# Reshaping an antibody interface against SsaE

The target is SsaE, a type III secretion system chaperone from Salmonella enterica I.

Target sequence (residues carry no prefix): MLLHSREEAKGIILQLRAARKQLEENNGKLQDPQQYQQNTLLLEAIEQAENIINIIYYRYHNSALVVSEQE

Starting antibody Fv (H: for heavy, L: for light, each chain numbered sequentially): VH: EVQLLESGGGLVQPGGSLRLSCAASGFTFSNALMSWVRQAPGKGLEWVSAIFGLDGGTYYADSVKGRFTISRDNSKNTLYLQMNSLRAEDTAVYYCAKDINGLFTFAFWGQGTLVTVSS VL: DIQMTQSPSSLSASVGDRVTITCRASQSIDDALNWYQQKPGKAPKLLIYAASSLQSGVPSRFSGSGSGTDFTLTISSLQPEDFATYYCQQYYSGTATFGQGTKVEIK

Folding the sequences together gives this model.
Amino acid sequence: MLLHSREEAKGIILQLRAARKQLEENNGKLQDPQQYQQNTLLLEAIEQAENIINIIYYRYHNSALVVSEQE
Amino acid sequence: EVQLLESGGGLVQPGGSLRLSCAASGFTFSNALMSWVRQAPGKGLEWVSAIFGLDGGTYYADSVKGRFTISRDNSKNTLYLQMNSLRAEDTAVYYCAKDINGLFTFAFWGQGTLVTVSS
Amino acid sequence: DIQMTQSPSSLSASVGDRVTITCRASQSIDDALNWYQQKPGKAPKLLIYAASSLQSGVPSRFSGSGSGTDFTLTISSLQPEDFATYYCQQYYSGTATFGQGTKVEIK
């Protein structure tokens, strides 16, 4: 499974972080309350997905998945 | 808003037992990584124990292994720490803590509950 | 186990000073390092996670840097509310380990 490979798990985390960054940028521009609420829910879902990957990785490898990135 | 409230601290003799509780609200408790962190009077922070949200896996500091048991009751949104065979060095303020990234990053803390182990 | 050693144990500084606190791990922990602030009688407050990421609501005068074994917390211009004890904490493996703390006192 992807979470057994450090590089594959790291890739998924980086994709989730990129998606978060895009949604946060979009939320700064939105005036529509419904669209703002939808993007907020998506941000929460991305946060939970990242947390789950980190937990599963730690439980399998007994060490943290550390993902260094540029902002 | 995340809220954590510890209770159950008190004075106990060496060799005794005590159970701490942490009432939680403002987040999905069943998914959270939760920890106990303690601080002896005038000393630094020491992580004690953690329980993972997904599989309920538990971890303990070597100083408490075999004596302390962390558990959770998701129906009551409550974290517990059962402390047995207490020693003087277990005297501390015990904090309940919740992480933000699933990796022992404690963004939310309760106010703490004092445990004093004294003969 | 991974040992975390903070330096200095205490320091005295004036409002407006740049303050630097260091933390050294006994083995590489990549970026798996957090910084906390604690005032007397209060619970710790998370400042920095993943070595350099600023926690929401934390003033931008706080910054973290480093990777591997050597890490630094910097307060660019010390404010009256910043007099506190600061802890680093690794989460790379062996669960979590805190440094012994650095007390920042008013000069």

Nothing here is measured; all structures and effects on binding are computed predictions.

## The target helix and the loop beyond it

Would H:L54Y, H:G102Q and L:D31I together hurt binding?

No, they are predicted to help. H:Y54 keeps leucine's contacts with I52 and I55, H:Q102 rests against N51 and I55 where glycine hardly reaches, and L:I31 trades a hydrogen bond to S68 for packing against V66 and S68. Fuller packing plausibly outweighs the lost H:D55 salt bridge to R59, though no swap can be credited alone. This design becomes the parent sequence.

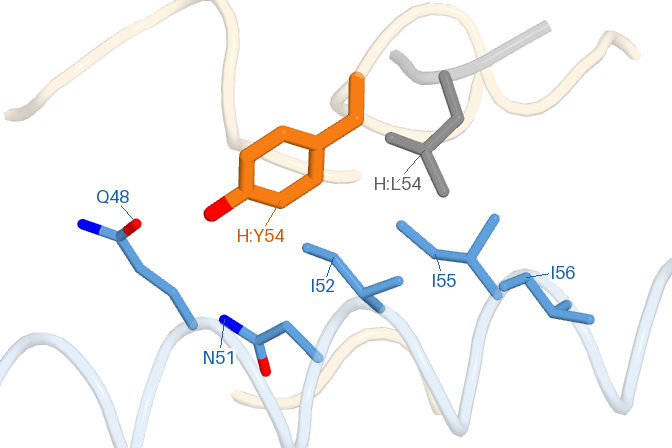
H:L54Y beside N51, I52 and I55, with the old side chain gray, the new one orange and target residues blue. These views use one predicted model apiece and draw its polar contacts as dashes; only those that persist from model to model count as bonds in the text.

Does L:S93I weaken or strengthen the binder's grip?

Neither: the predicted grip is essentially unchanged. Serine only brushes N62 and S63, and isoleucine only brushes N62, so little seems to be at stake. The swap is not kept.

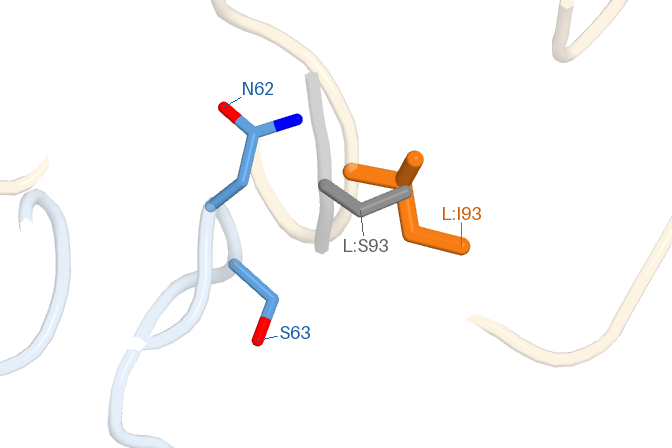
L:S93I beside N62 and S63.

Are H:T58I and L:S53D likely to make the binder stickier?

Yes, it is predicted to be stickier. Where serine has no lasting contact, L:D53 lies against S68 and E69, hydrogen bonding to S68 and the E69 backbone. L:S52 gains a backbone hydrogen bond with Q70, and the H:D55 salt bridge returns. Neither residue at H:58 steadily touches the target, so aspartate, a good hydrogen bond acceptor, is the likelier contributor. Both swaps join the parent sequence.

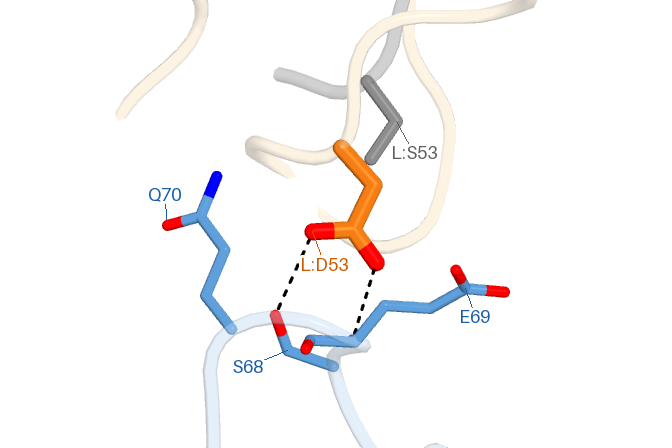
L:S53D beside S68, E69 and Q70.

## Around N51, I52 and I55

Can I order H:Y54N with L:Y91R without worrying about losing binding?

No, predicted binding drops sharply. H:Y54 covers N51, I52 and I55, whereas asparagine merely grazes I52, and H:Q102 loses its packing too. L:R91 exchanges tyrosine's contact with V66 for a hydrogen bond to the L65 backbone. Uncovering nonpolar surface at either site could explain the drop. The parent sequence stays.

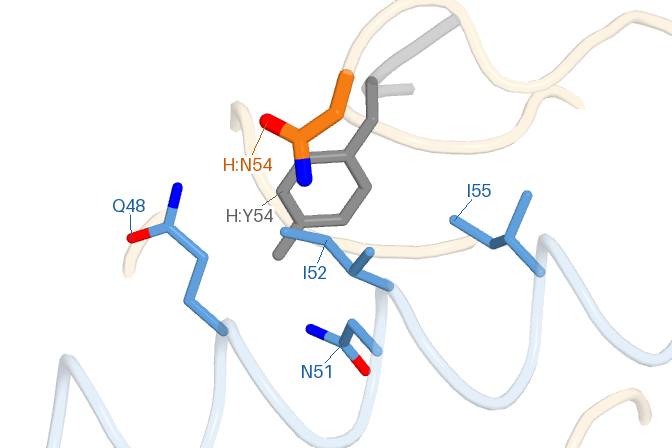
H:Y54N beside N51, I52 and I55.

Does reverting two positions, with H:Y54L and L:I31D, make the binder stickier?

No, it is modelled as far less sticky, and neither swap is kept. Leucine holds I55 but lets go of N51 and I52. L:D31 gives up packing against V66 and S68 and puts a negative charge near E71. Reduced coverage and charge repulsion may both contribute.

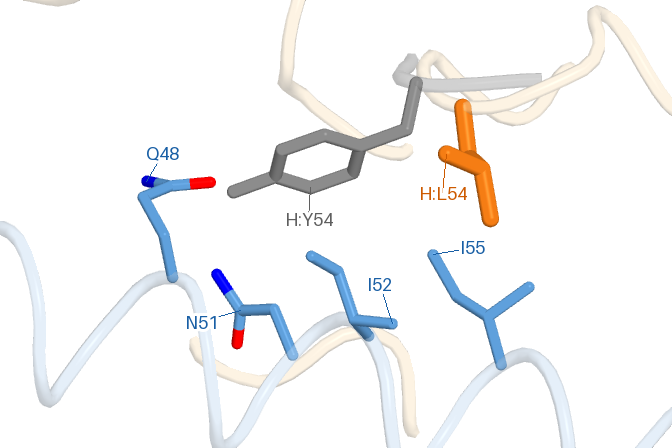
H:Y54L beside N51, I52 and I55.

## From Y58 along the target loop

With H:Y59K and L:A50L, is binding tightened or loosened?

Greatly loosened, by the look of the prediction. In the parent sequence, H:Y59 only skims Y58, and L:A50 skims V66 and S68. The new design cannot be placed reliably on the target, so contacts offer no explanation. It is set aside.

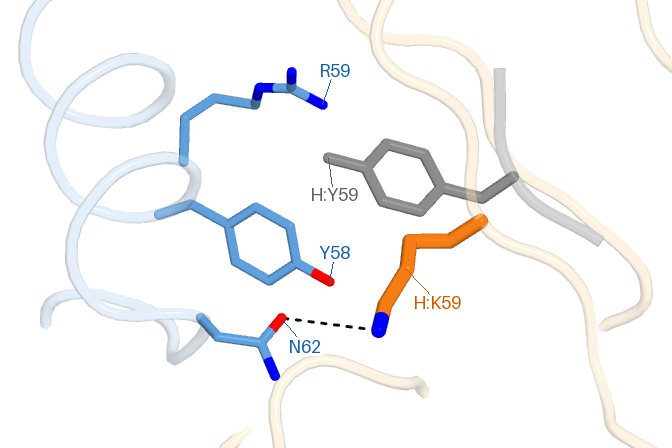
H:Y59K beside Y58, R59 and N62.

Would H:Y59Q, L:S52N and L:D53N hurt how the binder sticks?

Yes, they are predicted to hurt. H:Q59 sits more fully against Y58 than tyrosine does, but L:N52 loses the backbone bond with Q70, and L:N53 retains only a faint touch on E69. The lost hydrogen bonds along this stretch are a plausible cause, as is the broken H:D55 salt bridge. None of the swaps is kept.

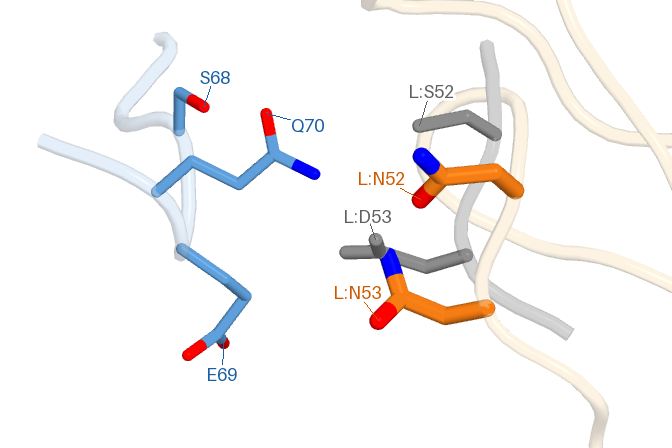
L:D53N and L:S52N beside S68, E69 and Q70.

Tried on the current parent sequence, does L:S93I weaken or strengthen the grip?

It greatly weakens the predicted grip and is dropped. Here L:S93 hydrogen bonds to the N62 backbone, which isoleucine's side chain cannot do; it just brushes N62 and S63. The backbone bond between L:T95 and Y58 also disappears. A previously neutral swap may thus turn costly once the original residue has a bond to lose.

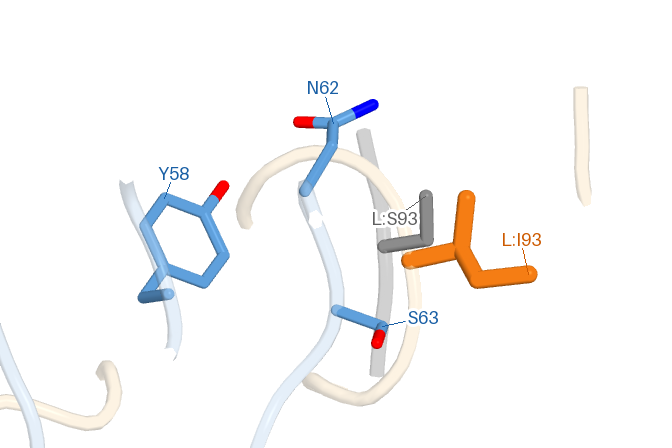
L:S93I beside Y58, N62 and S63.

## The heavy-chain loops against the helix

Are H:D55Y, H:F104V and L:A32P likely to make the binder stickier?

No, it is expected to be less sticky. H:Y55 replaces the salt bridge to R59 with a backbone hydrogen bond, and the smaller H:V104 loses phenylalanine's contact with Y58. L:P32 meets V66 more fully than alanine does, apparently without making up the difference. The parent sequence stands.

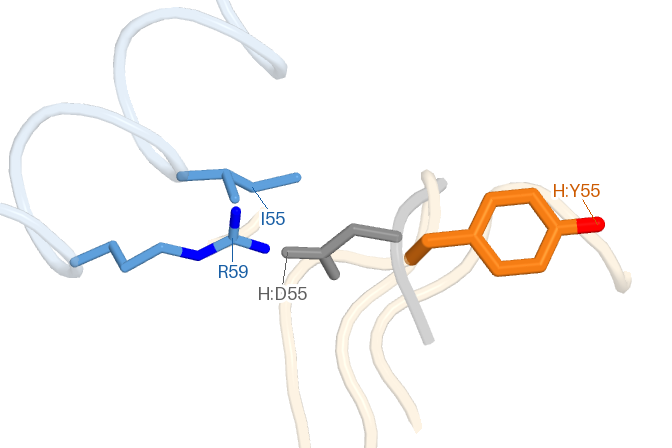
H:D55Y beside I55 and R59.

Can I order H:Q102V with H:L103I and count on keeping binding?

No, predicted binding drops. H:V102 leaves N51 and I55 and scarcely reaches R17. H:I103 keeps A64 but shifts from N54 to I55 and Y58, while light-chain contacts with V66, S68 and Q70 thin out. Side chains that branch near the backbone may fit this loop poorly. Neither is carried forward.

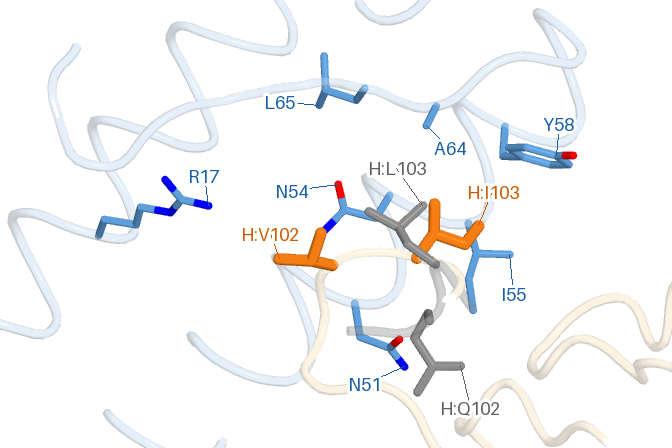
H:L103I and H:Q102V among R17, N51, N54, I55, Y58 and A64.

Does H:N101H make the binder stickier?

No, it is predicted to be much less sticky, so asparagine stays. The backbone hydrogen bond with N54 survives, but H:Y54 loses N51 and H:L103 loses A64. The bulkier ring may disturb nearby packing, although these modest changes do not fully explain so large a drop.

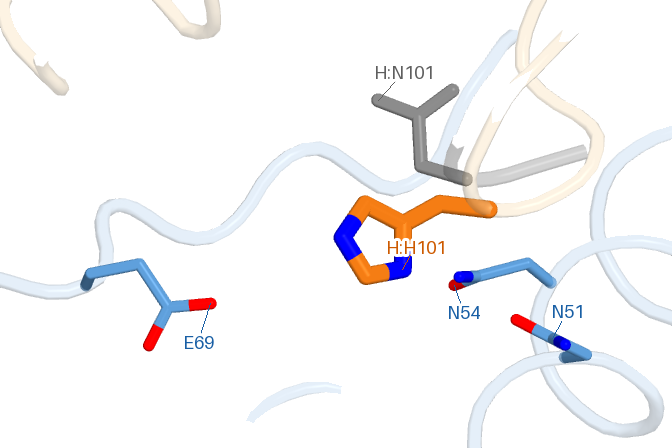
H:N101H beside N51, N54 and E69.

With H:Y54K, is binding tightened or loosened?

Loosened a great deal, according to the prediction. Lysine makes no lasting contact where tyrosine covers N51, I52 and I55, and the neighbouring H:D55 salt bridge breaks. This lone swap suggests that a flexible, charged side chain is a poor substitute for a ring on this largely nonpolar patch. Tyrosine stays.

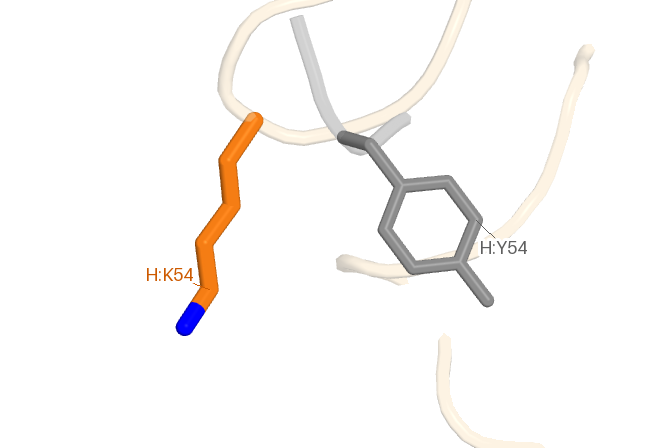
H:Y54K with the old binder overlaid on the new pose and no target residue near enough to draw.

## Where both chains meet the helix and loop

Would L:G94Q hurt how the binder sticks?

No, the prediction shows no real effect. Glycine hardly meets Y58, whereas glutamine leans on it and hydrogen bonds to its backbone, R59 and N62. However, the L:S93 and L:T95 hydrogen bonds vanish, along with the contact between H:L103 and A64. Gains and losses seem to cancel, and the parent sequence is unchanged.

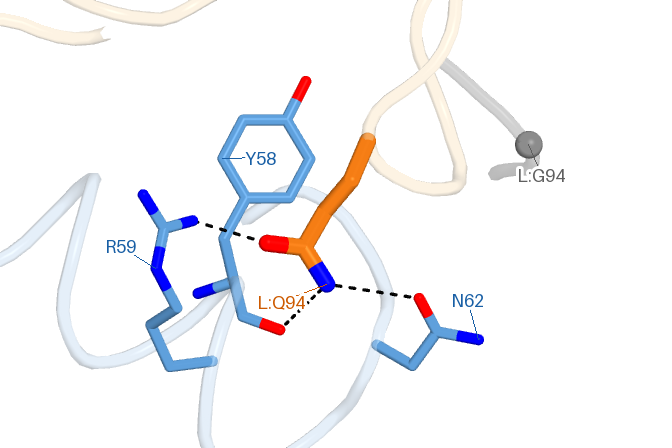
L:G94Q beside Y58, R59 and N62, with the old binder overlaid on the new pose.

Do H:L103S, L:S52L and L:D53T weaken or strengthen the grip?

They weaken the computed grip severely. H:S103 loses leucine's packing against N54 and only grazes A64. L:L52 loses the bond with Q70, and L:T53 reduces aspartate's hold on S68 and E69 to a slight touch on E69. Damage on either chain could be responsible, and all three swaps are discarded.

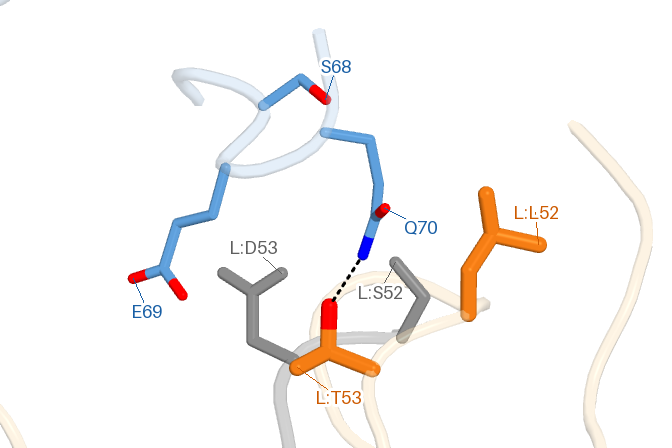
L:D53T and L:S52L beside S68, E69 and Q70.

Is H:F52Y likely to make the binder stickier?

Yes, it is predicted to be stickier. Tyrosine preserves phenylalanine's contact with I55 and also rests against R59. The added hydroxyl may suit a spot where nonpolar surface meets a charged side chain. The swap enters the parent sequence.

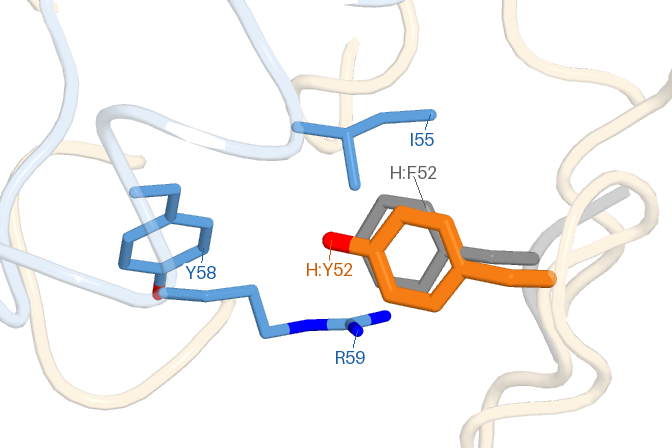
H:F52Y beside I55, Y58 and R59.

## The whole interface

The best design carries H:F52Y, H:L54Y, H:T58I, H:G102Q, L:D31I and L:S53D. It is predicted to bind far better than the starting antibody, with a confidently modelled interface.

Its sequence: VH: EVQLLESGGGLVQPGGSLRLSCAASGFTFSNALMSWVRQAPGKGLEWVSAIYGYDGGIYYADSVKGRFTISRDNSKNTLYLQMNSLRAEDTAVYYCAKDINQLFTFAFWGQGTLVTVSS VL: DIQMTQSPSSLSASVGDRVTITCRASQSIDIALNWYQQKPGKAPKLLIYAASDLQSGVPSRFSGSGSGTDFTLTISSLQPEDFATYYCQQYYSGTATFGQGTKVEIK

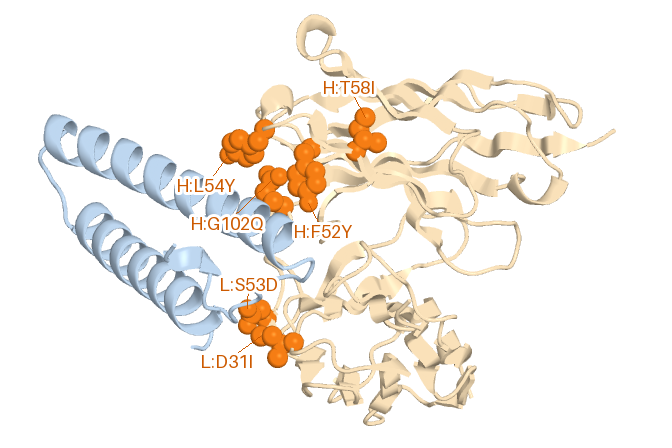
The final complex, with the target pale blue, the binder pale orange and the changed side chains as orange spheres.

On the target helix, the predictions favor broad coverage around I55: tyrosine at H:52, which also meets R59; tyrosine at H:54, which meets N51 and now hydrogen bonds to Q48; and glutamine at H:102. They also prefer asparagine to histidine at H:101, beside N54. Acidic H:D55 opposite R59 and hydrophobic H:L103 and H:F104 around Y58 look worth keeping, though they, like H:Q102, are tested only in combination.

Along the target loop, the predictions favor nonpolar packing against V66 from L:I31 and L:Y91, with short hydrogen bonding side chains on either side: L:S93 for N62 and L:D53 for S68 and E69. Of these, only L:S93 is tested alone. Backbone bonds from L:Y92 to A64 and L:T95 to Y58, and a salt bridge from L:D30 to R6, complete the modelled interface.

The predictions argue against replacing the H:54 ring with a smaller or charged side chain, placing an acid at L:31 near E71, and giving up hydrogen bonds to the loop without supplying new ones.